# Fitting a helical minibinder to a PhnB-like protein

The site on this PhnB-like domain-containing protein from Cryobacterium posed a mixed chemical problem. Methionines and isoleucines formed a greasy patch, bordered by polar side chains, charges and exposed backbone. A 65-residue minibinder had to cover the patch while accommodating the groups around it. All structures and binding outcomes here were predicted by computation, and none was measured.

Target sequence: MYITNRQNDPPSGVVKLVGSRQVLCRDEGEIDAYWANLSHVPDSEQCGWCKDRFGISWQIIPENMADLTRRPEQIGVMMGQKKIVIEELENA

Starting binder: MDARELIEYIMKLIRKVLKKLVEVIKKGGEGNPKVEKYMGTIQMLLTLLEWKIEEAEEEEEEEEQ

The predicted pose of the binder on its target:
């Protein structure tokens, strides 16, 4: 299921994938782009979650996140992240 | 670690983080940025837990075949 693009949708419209506020990204570049456009509340940033200027929470994660969280070491690294950094999980 | 072991590990982590969240709330946690950070951590751990449970259920179905 892809994000549906509806030009002129309300600013609070949900960009939709597999769940109501989850954004699946192919790589670090997509994560960085969505994070830069959506994250507005620095204190809310944790484990791929951020909050936009309207107070809506978003989960920005790589599409292979399940493969990056198969070991306790990887989960431990993730728990210290705000924006998900794929390389840190791969190197854990 | 197989899916069942990882499920138990994630559940223990959720319990630990939830305990910390309750402590912050007891100390008057409204507006405390740690509340949002603990919630984000728990929400991510729940996402992982859901995936691992689905993986474990799929493995059981294959073994019963």
């Amino acid at each position: 299921m892809y994000i549906t693009n509806r030009q002129n949708d309300p600013p609070s419209g949900v960009v939709k994938l597999v769940g109501s506020r989850q954004v699946l990204c192919r790589d670090e570049g997509e994560i960085d782009a969505y994070w830069a456009n959506l994250s507005h509340v620095p204190d809310s940033e944790q484990c791929g979650w951020c909050k936009d200027r309207f107070g809506i929470s978003w989960q920005i994660i790589p599409e292979n996140m399940a493969d990056l969280t198969r070991r306790p070491e990887q989960i431990g690294v993730m728990m210290g992240q705000k924006k998900i950094v794929i390389e840190e999980l791969e190197n854990a | 670690m197989d899916a069942r072991e990882l499920i138990e590990y994630i559940m223990k982590l959720i319990r630990k983080v939830l305990k910390k969240l309750v402590e912050v709330i007891k100390k008057g946690g409204e507006g405390n940025p740690k509340v949002e950070k603990y919630m984000g951590t728990i929400q991510m751990l729940l996402t992982l837990l859901e995936w691992k449970i689905e993986e474990a259920e799929e493995e059981e179905e294959e073994e019963e075949q």

Each round made one or more swaps in the baseline, meaning the best binder design so far.

## 1. Thr47→Val

Thr47, on the binder's second helix, hydrogen-bonded to target Gln59. With valine, predicted binding was about the same, and the baseline stood. Valine has a similar shape but no hydroxyl, and it rested against target Tyr2 instead. The hydrogen bond was apparently dispensable, or the new contact offset its loss.

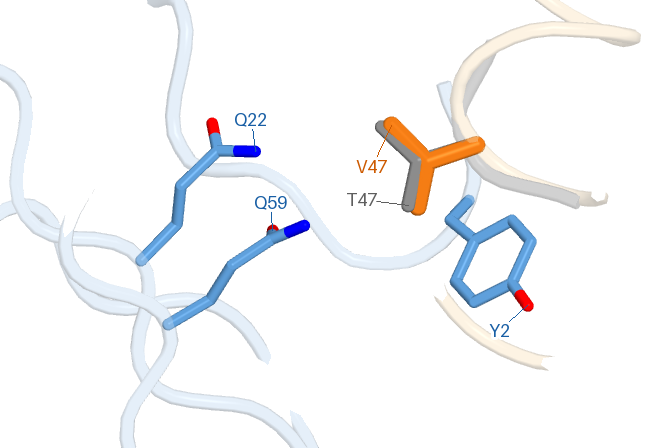
Thr47→Val, with the old side chain in gray, the new one in orange, and target Tyr2, Gln22 and Gln59 in blue. Dashes in these pictures mark polar contacts in a single prediction; only those that persist from model to model count as bonds in the text.

## 2. Met44→Leu

Met44, on the same helix, lay among target Cys47, Ile61, Met65 and Met78. The leucine variant was predicted to bind worse and was dropped. Leucine reached only Cys47 and Met78, and binder Thr47 lost its hydrogen bond. A shorter, branched side chain probably could not follow methionine into this hydrophobic patch.

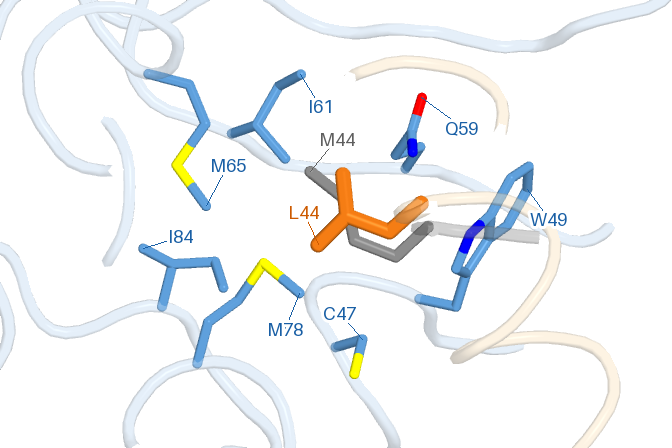
Met44→Leu amid target residues including Cys47, Ile61, Met65 and Met78.

## 3. Thr41→Met

Binder Thr41, also on the second helix, hydrogen-bonded to target Gln46 and touched Cys47 and Met79. Predicted affinity held steady, and threonine stayed. Methionine touched all three partners without the hydrogen bond, while binder Leu45 replaced Leu13 against target Met79. The gains and losses seemed to balance.

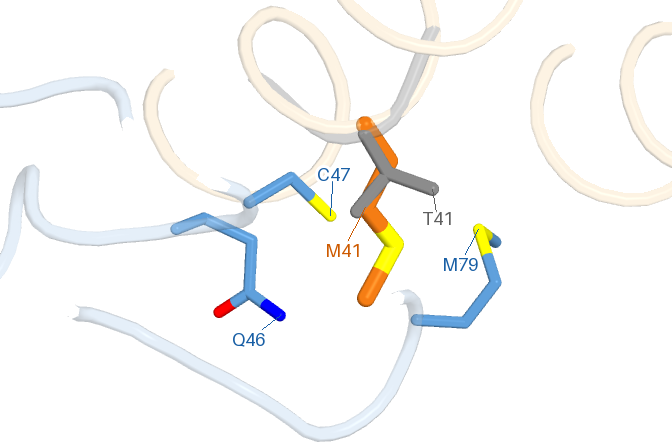
Thr41→Met beside target Gln46, Cys47 and Met79.

## 4. Tyr9→Phe + Leu48→Phe

Tyr9, on the binder's first helix, rested on target Pro72 and Ile75, while Leu48, on the second, met target Thr69 and Met78. Predicted affinity fell sharply, and both swaps were discarded.

Phe9 kept tyrosine's partners, and Phe48 added target Met65 and Ile75. Binder Met44 left Met65 and picked up target Gln59. The ring at position 48 may have crowded Met44, although neither swap was tested alone.

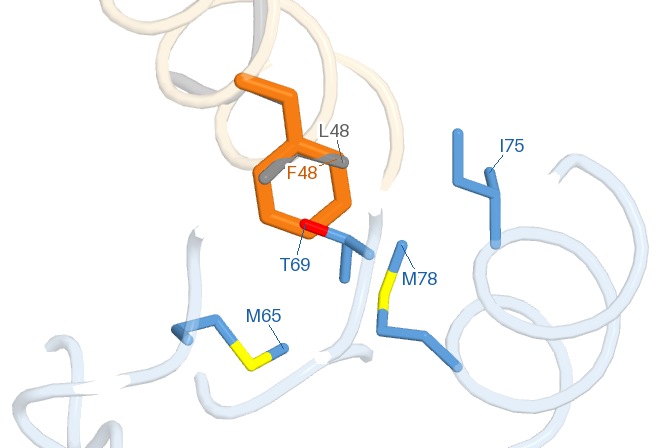
Leu48→Phe among target Met65, Thr69, Ile75 and Met78.

## 5. Gly40→Thr

Gly40, in the binder's second helix, only grazed target Gln46, Cys47 and Trp49. Predicted binding was far weaker with threonine, so glycine remained. Threonine pressed against Gln46 and Trp49, and binder Leu13 lost target Met79. Threonine branches right next to the backbone, a shape that may have suited neither the helix nor this close approach.

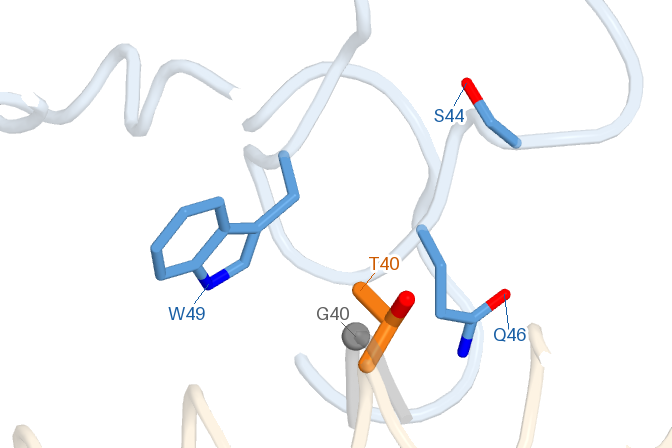
Gly40→Thr facing target Ser44, Gln46 and Trp49.

## 6. Trp51→Gln

Farther along that helix, binder Trp51 covered target Ile61, Met65 and Ala66. The glutamine variant was predicted to bind better and became the baseline. Gln51 touched only Ala66, and binder Leu48 lost target Met78, so the contacts did not explain the gain. Perhaps the bulky ring had fitted awkwardly.

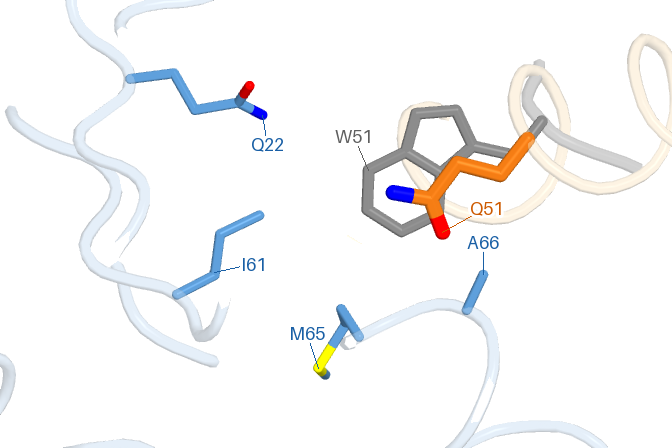
Trp51→Gln near target Gln22, Ile61, Met65 and Ala66.

## 7. Gln51→Asn + Glu55→Ser

Binder Gln51 leaned on target Ala66, and Glu55, a helical turn later, formed a salt bridge with target Arg70. Predicted affinity fell, and the pair was set aside. Neither shorter side chain held a steady contact with the target. Lost reach was the likely cause, but the cost could have come from either position.

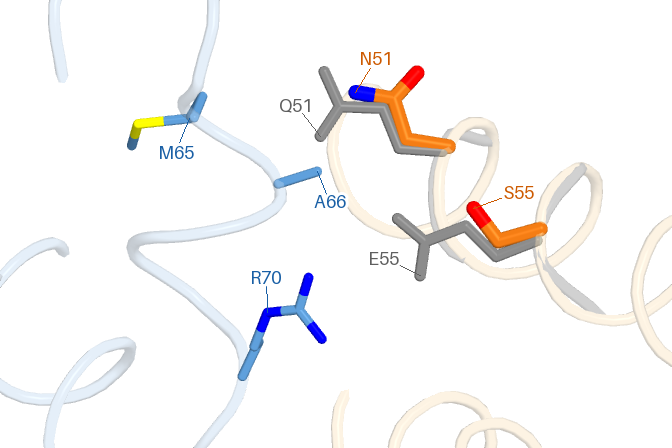
Gln51→Asn + Glu55→Ser with target Met65, Ala66 and Arg70.

## 8. Gln51→Met + Lys52→Ile

Binder Gln51 touched target Ala66. Its neighbour Lys52 hydrogen-bonded to the backbone of target Ala66 and Thr69 and to the Thr69 side chain, close to the like charge of target Arg70. Predicted binding hardly changed, leaving the baseline in place.

Met51 touched target Met65 and Ala66, Ile52 found no lasting partner, and binder Glu55 came near the negative target Asp67. Extra packing and relief from Arg70 may have offset the lost bonds.

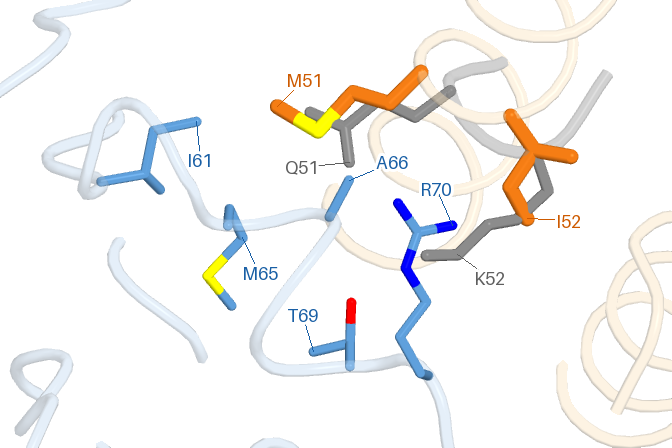
Gln51→Met + Lys52→Ile alongside target Met65, Ala66, Thr69 and Arg70.

## 9. Lys52→Asn

This swap changed only binder Lys52, with its bonds to target Ala66 and Thr69. The variant was predicted to bind about as well and was not adopted. Asn52 merely brushed target Arg70, and binder Ile10 lost target Ile75. Lysine's hydrogen bonds may have been worth little more than its repulsion from Arg70 cost.

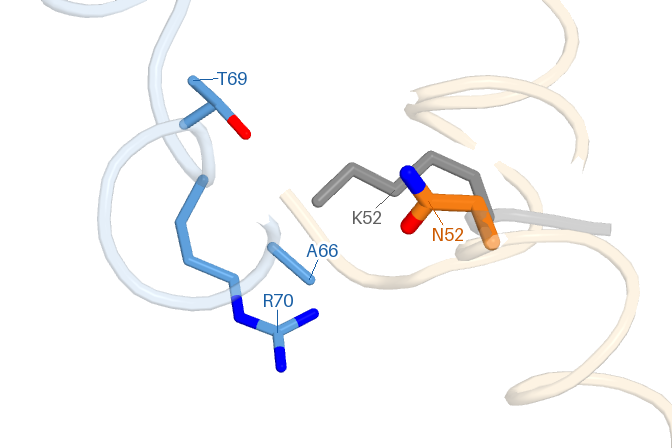
Lys52→Asn next to target Ala66, Thr69 and Arg70.

## 10. Glu36→Ile + Lys52→Asn

Glu36, early in the binder's second helix, touched target Ser44 and formed a salt bridge with target Lys51, while binder Lys52 bonded to target Ala66 and Thr69. Predicted binding was weaker, and neither swap was kept.

Ile36 retained only the Ser44 contact, and Asn52 behaved as before. Since Lys52→Asn alone had been neutral, the loss pointed to position 36, most likely its broken salt bridge.

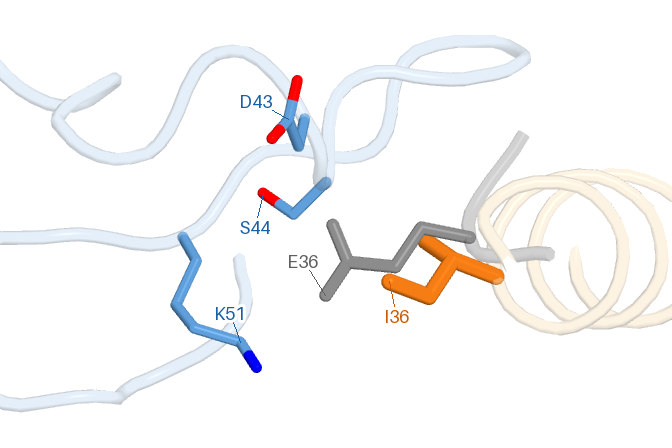
Glu36→Ile opposite target Asp43, Ser44 and Lys51.

## 11. Pro33→His + Thr41→Trp

Binder Pro33, near the start of the second helix, skimmed target Asp43. Binder Thr41 bonded to target Gln46 and touched Cys47 and Met79. The pair was predicted to bind worse and was dropped.

His33 settled against Asp43, while Trp41 touched threonine's three partners and bonded to the Met79 backbone. Binder Leu48 regained target Met78, but Leu13 lost Met79. Tryptophan may have been too large, though histidine could also have contributed.

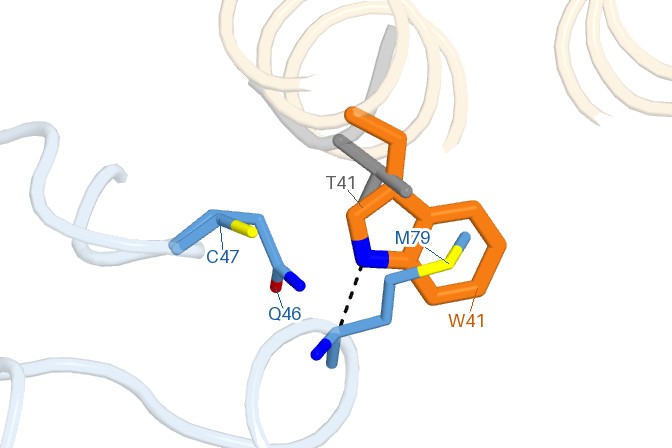
Thr41→Trp against target Gln46, Cys47 and Met79.

## 12. Leu45→Asp

Leu45, midway along the binder's second helix, made only glancing contact with target Ile75 and Met78. Predicted affinity fell steeply, and leucine stayed. The variant could not be placed on the target with confidence, so its contacts were unknown. A charge beside the greasy patch would be costly to strip of water, and aspartate may also have destabilized the helix.

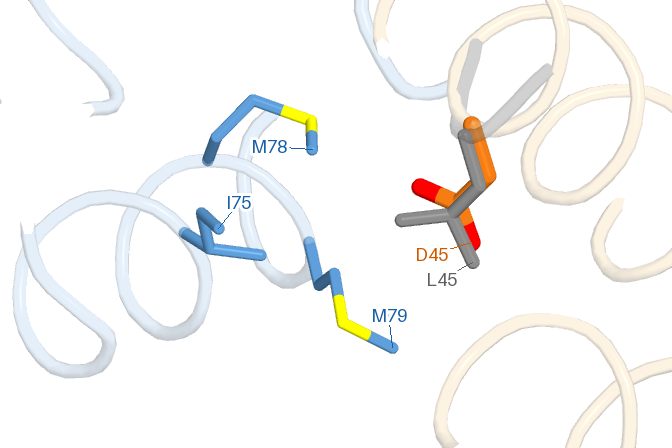
Leu45→Asp laid onto the earlier design's pose, with target Ile75, Met78 and Met79.

## 13. Thr41→Arg

Binder Thr41 still bonded to target Gln46 and lay against Cys47 and Met79. Arginine weakened predicted binding and was not retained. Like tryptophan, it touched all three and bonded to the Met79 backbone. Binder Leu13 again lost Met79, but that had also happened with the tolerated methionine. Excess size was therefore the more plausible reason.

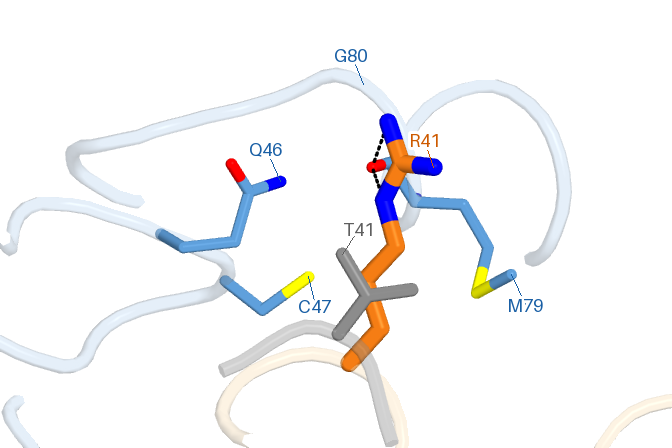
Thr41→Arg with target Gln46, Cys47, Met79 and Gly80.

## 14. Lys37→Arg + Gly40→Asn

On the binder's second helix, Lys37 touched target Gln46 near the like charge of target Lys82, and Gly40 lightly met target Gln46, Cys47 and Trp49. Predicted affinity rose, and both swaps entered the baseline.

Arg37 bonded to the backbone of target Asp43 and lay against Asp43 and Gln46. Asn40 bonded to the backbone of target Ser44 and touched Gln46 and Trp49. The new bonds and relief from Lys82 probably outweighed the loss of binder Thr41's bond to Gln46, though neither swap could be credited separately.

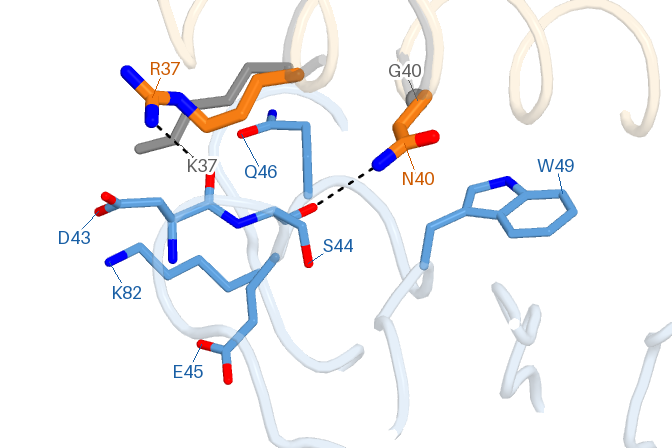
Lys37→Arg + Gly40→Asn by target Asp43, Ser44, Gln46, Trp49 and Lys82.

## 15. Tyr9→His + Thr47→Leu

Binder Tyr9 covered target Pro72 and Ile75, and binder Thr47 bonded to target Gln59. Predicted binding was essentially unchanged, so the baseline held. His9 kept only Pro72, and Leu47 just skirted target Gln22, Gln59 and Ile61. As in round 1, the threonine hydroxyl appeared to matter little.

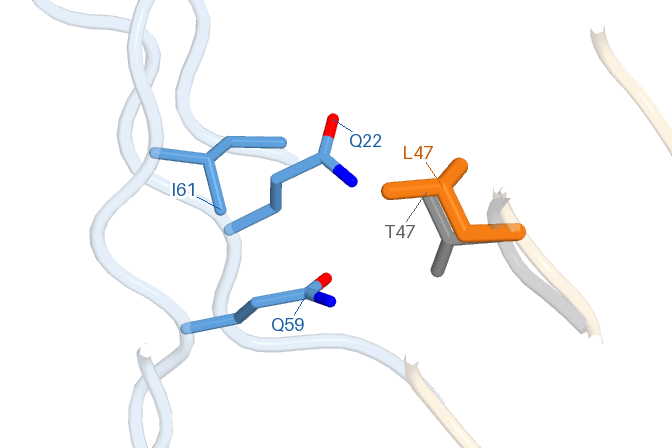
Thr47→Leu near target Gln22, Gln59 and Ile61.

## 16. Thr47→Leu + Glu55→Arg

Binder Thr47 bonded to target Gln59, while Glu55, no longer salt-bridged in this baseline, only brushed target Ala66. Predicted affinity stayed level, and neither swap was carried forward. Leu47 again made faint contacts, and Arg55 had no stable partner. Tolerance of a charge reversal suggested that position 55 now lay outside the working interface.

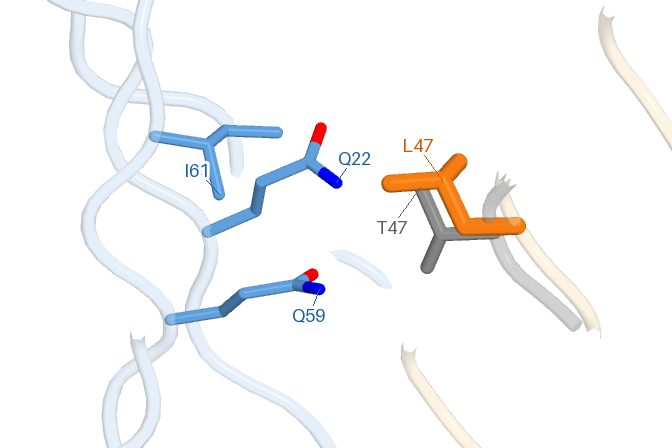
Thr47→Leu in this variant, facing target Gln22, Gln59 and Ile61.

## 17. Gly31→Asp

Gly31, in the loop between the binder's helices, had no regular contact with the target. The variant was predicted to bind similarly, and glycine remained. Asp31 also stayed clear, although binder Arg37 picked up target Ser44. The added charge was presumably too remote to matter.

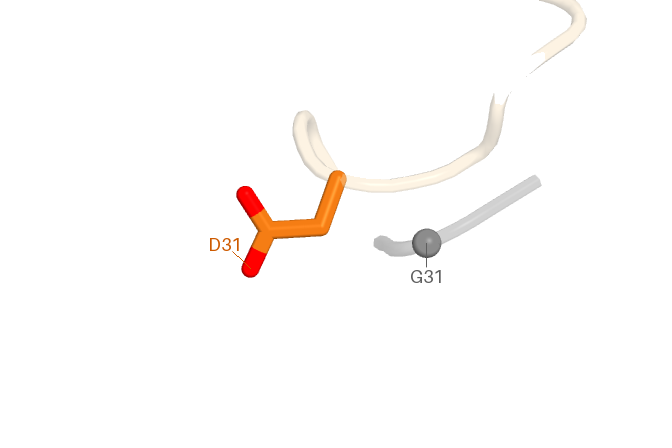
Gly31→Asp, with no target residue close enough to be drawn.

## 18. Gln51→Tyr

Binder Gln51 rested on target Ala66. With tyrosine, predicted binding was weaker, and glutamine was kept. Tyr51 added target Met65 and binder Met44 gained target Ile61, but binder Lys52 lost a hydrogen bond to target Thr69. Flexible methionine had been tolerated here in a paired swap, whereas tryptophan and tyrosine both trailed glutamine, suggesting that rigid rings fitted poorly.

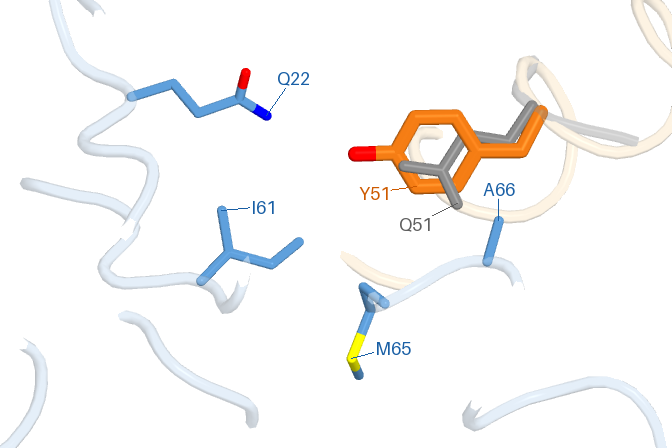
Gln51→Tyr beside target Gln22, Ile61, Met65 and Ala66.

## What the target wanted from a binder

The best design came from round 14. It carried Lys37→Arg + Gly40→Asn + Trp51→Gln and was predicted to bind better than the start, with a confidently modelled interface.

Final binder: MDARELIEYIMKLIRKVLKKLVEVIKKGGEGNPKVERYMNTIQMLLTLLEQKIEEAEEEEEEEEQ

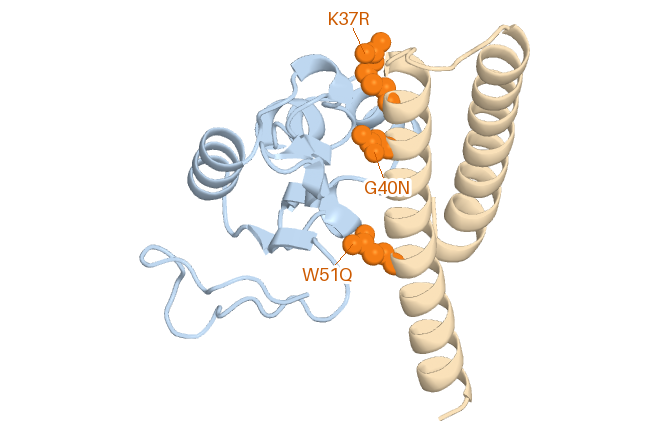
The final complex, with the target in pale blue, the binder in pale orange and the side chains that differ from the start as orange spheres.

The predictions favored a hydrophobic centre on the binder's second helix: long, flexible Met44 against target Cys47, Met65 and Met78, flanked by leucines at binder positions 45 and 48. From the first helix, Tyr9, Ile10 and Leu13 covered target Pro72, Ile75 and Met79.

Around that centre, they favored polar side chains with enough reach. Binder Glu36 paired with target Lys51, Arg37 and Asn40 together engaged the backbone of target Asp43 and Ser44, and glutamine suited binder position 51. Threonine or methionine served at 41, while 31, 47, 52 and, in the final baseline, 55 tolerated the changes tried.

They disfavored aspartate at binder position 45, threonine at 40, leucine at 44, isoleucine at 36, very large residues at 41, and aromatic rings at 51 and possibly 48. Several of those swaps added contacts while predicted affinity fell, so matching the site's shape and polarity appeared to matter more than touching more of it.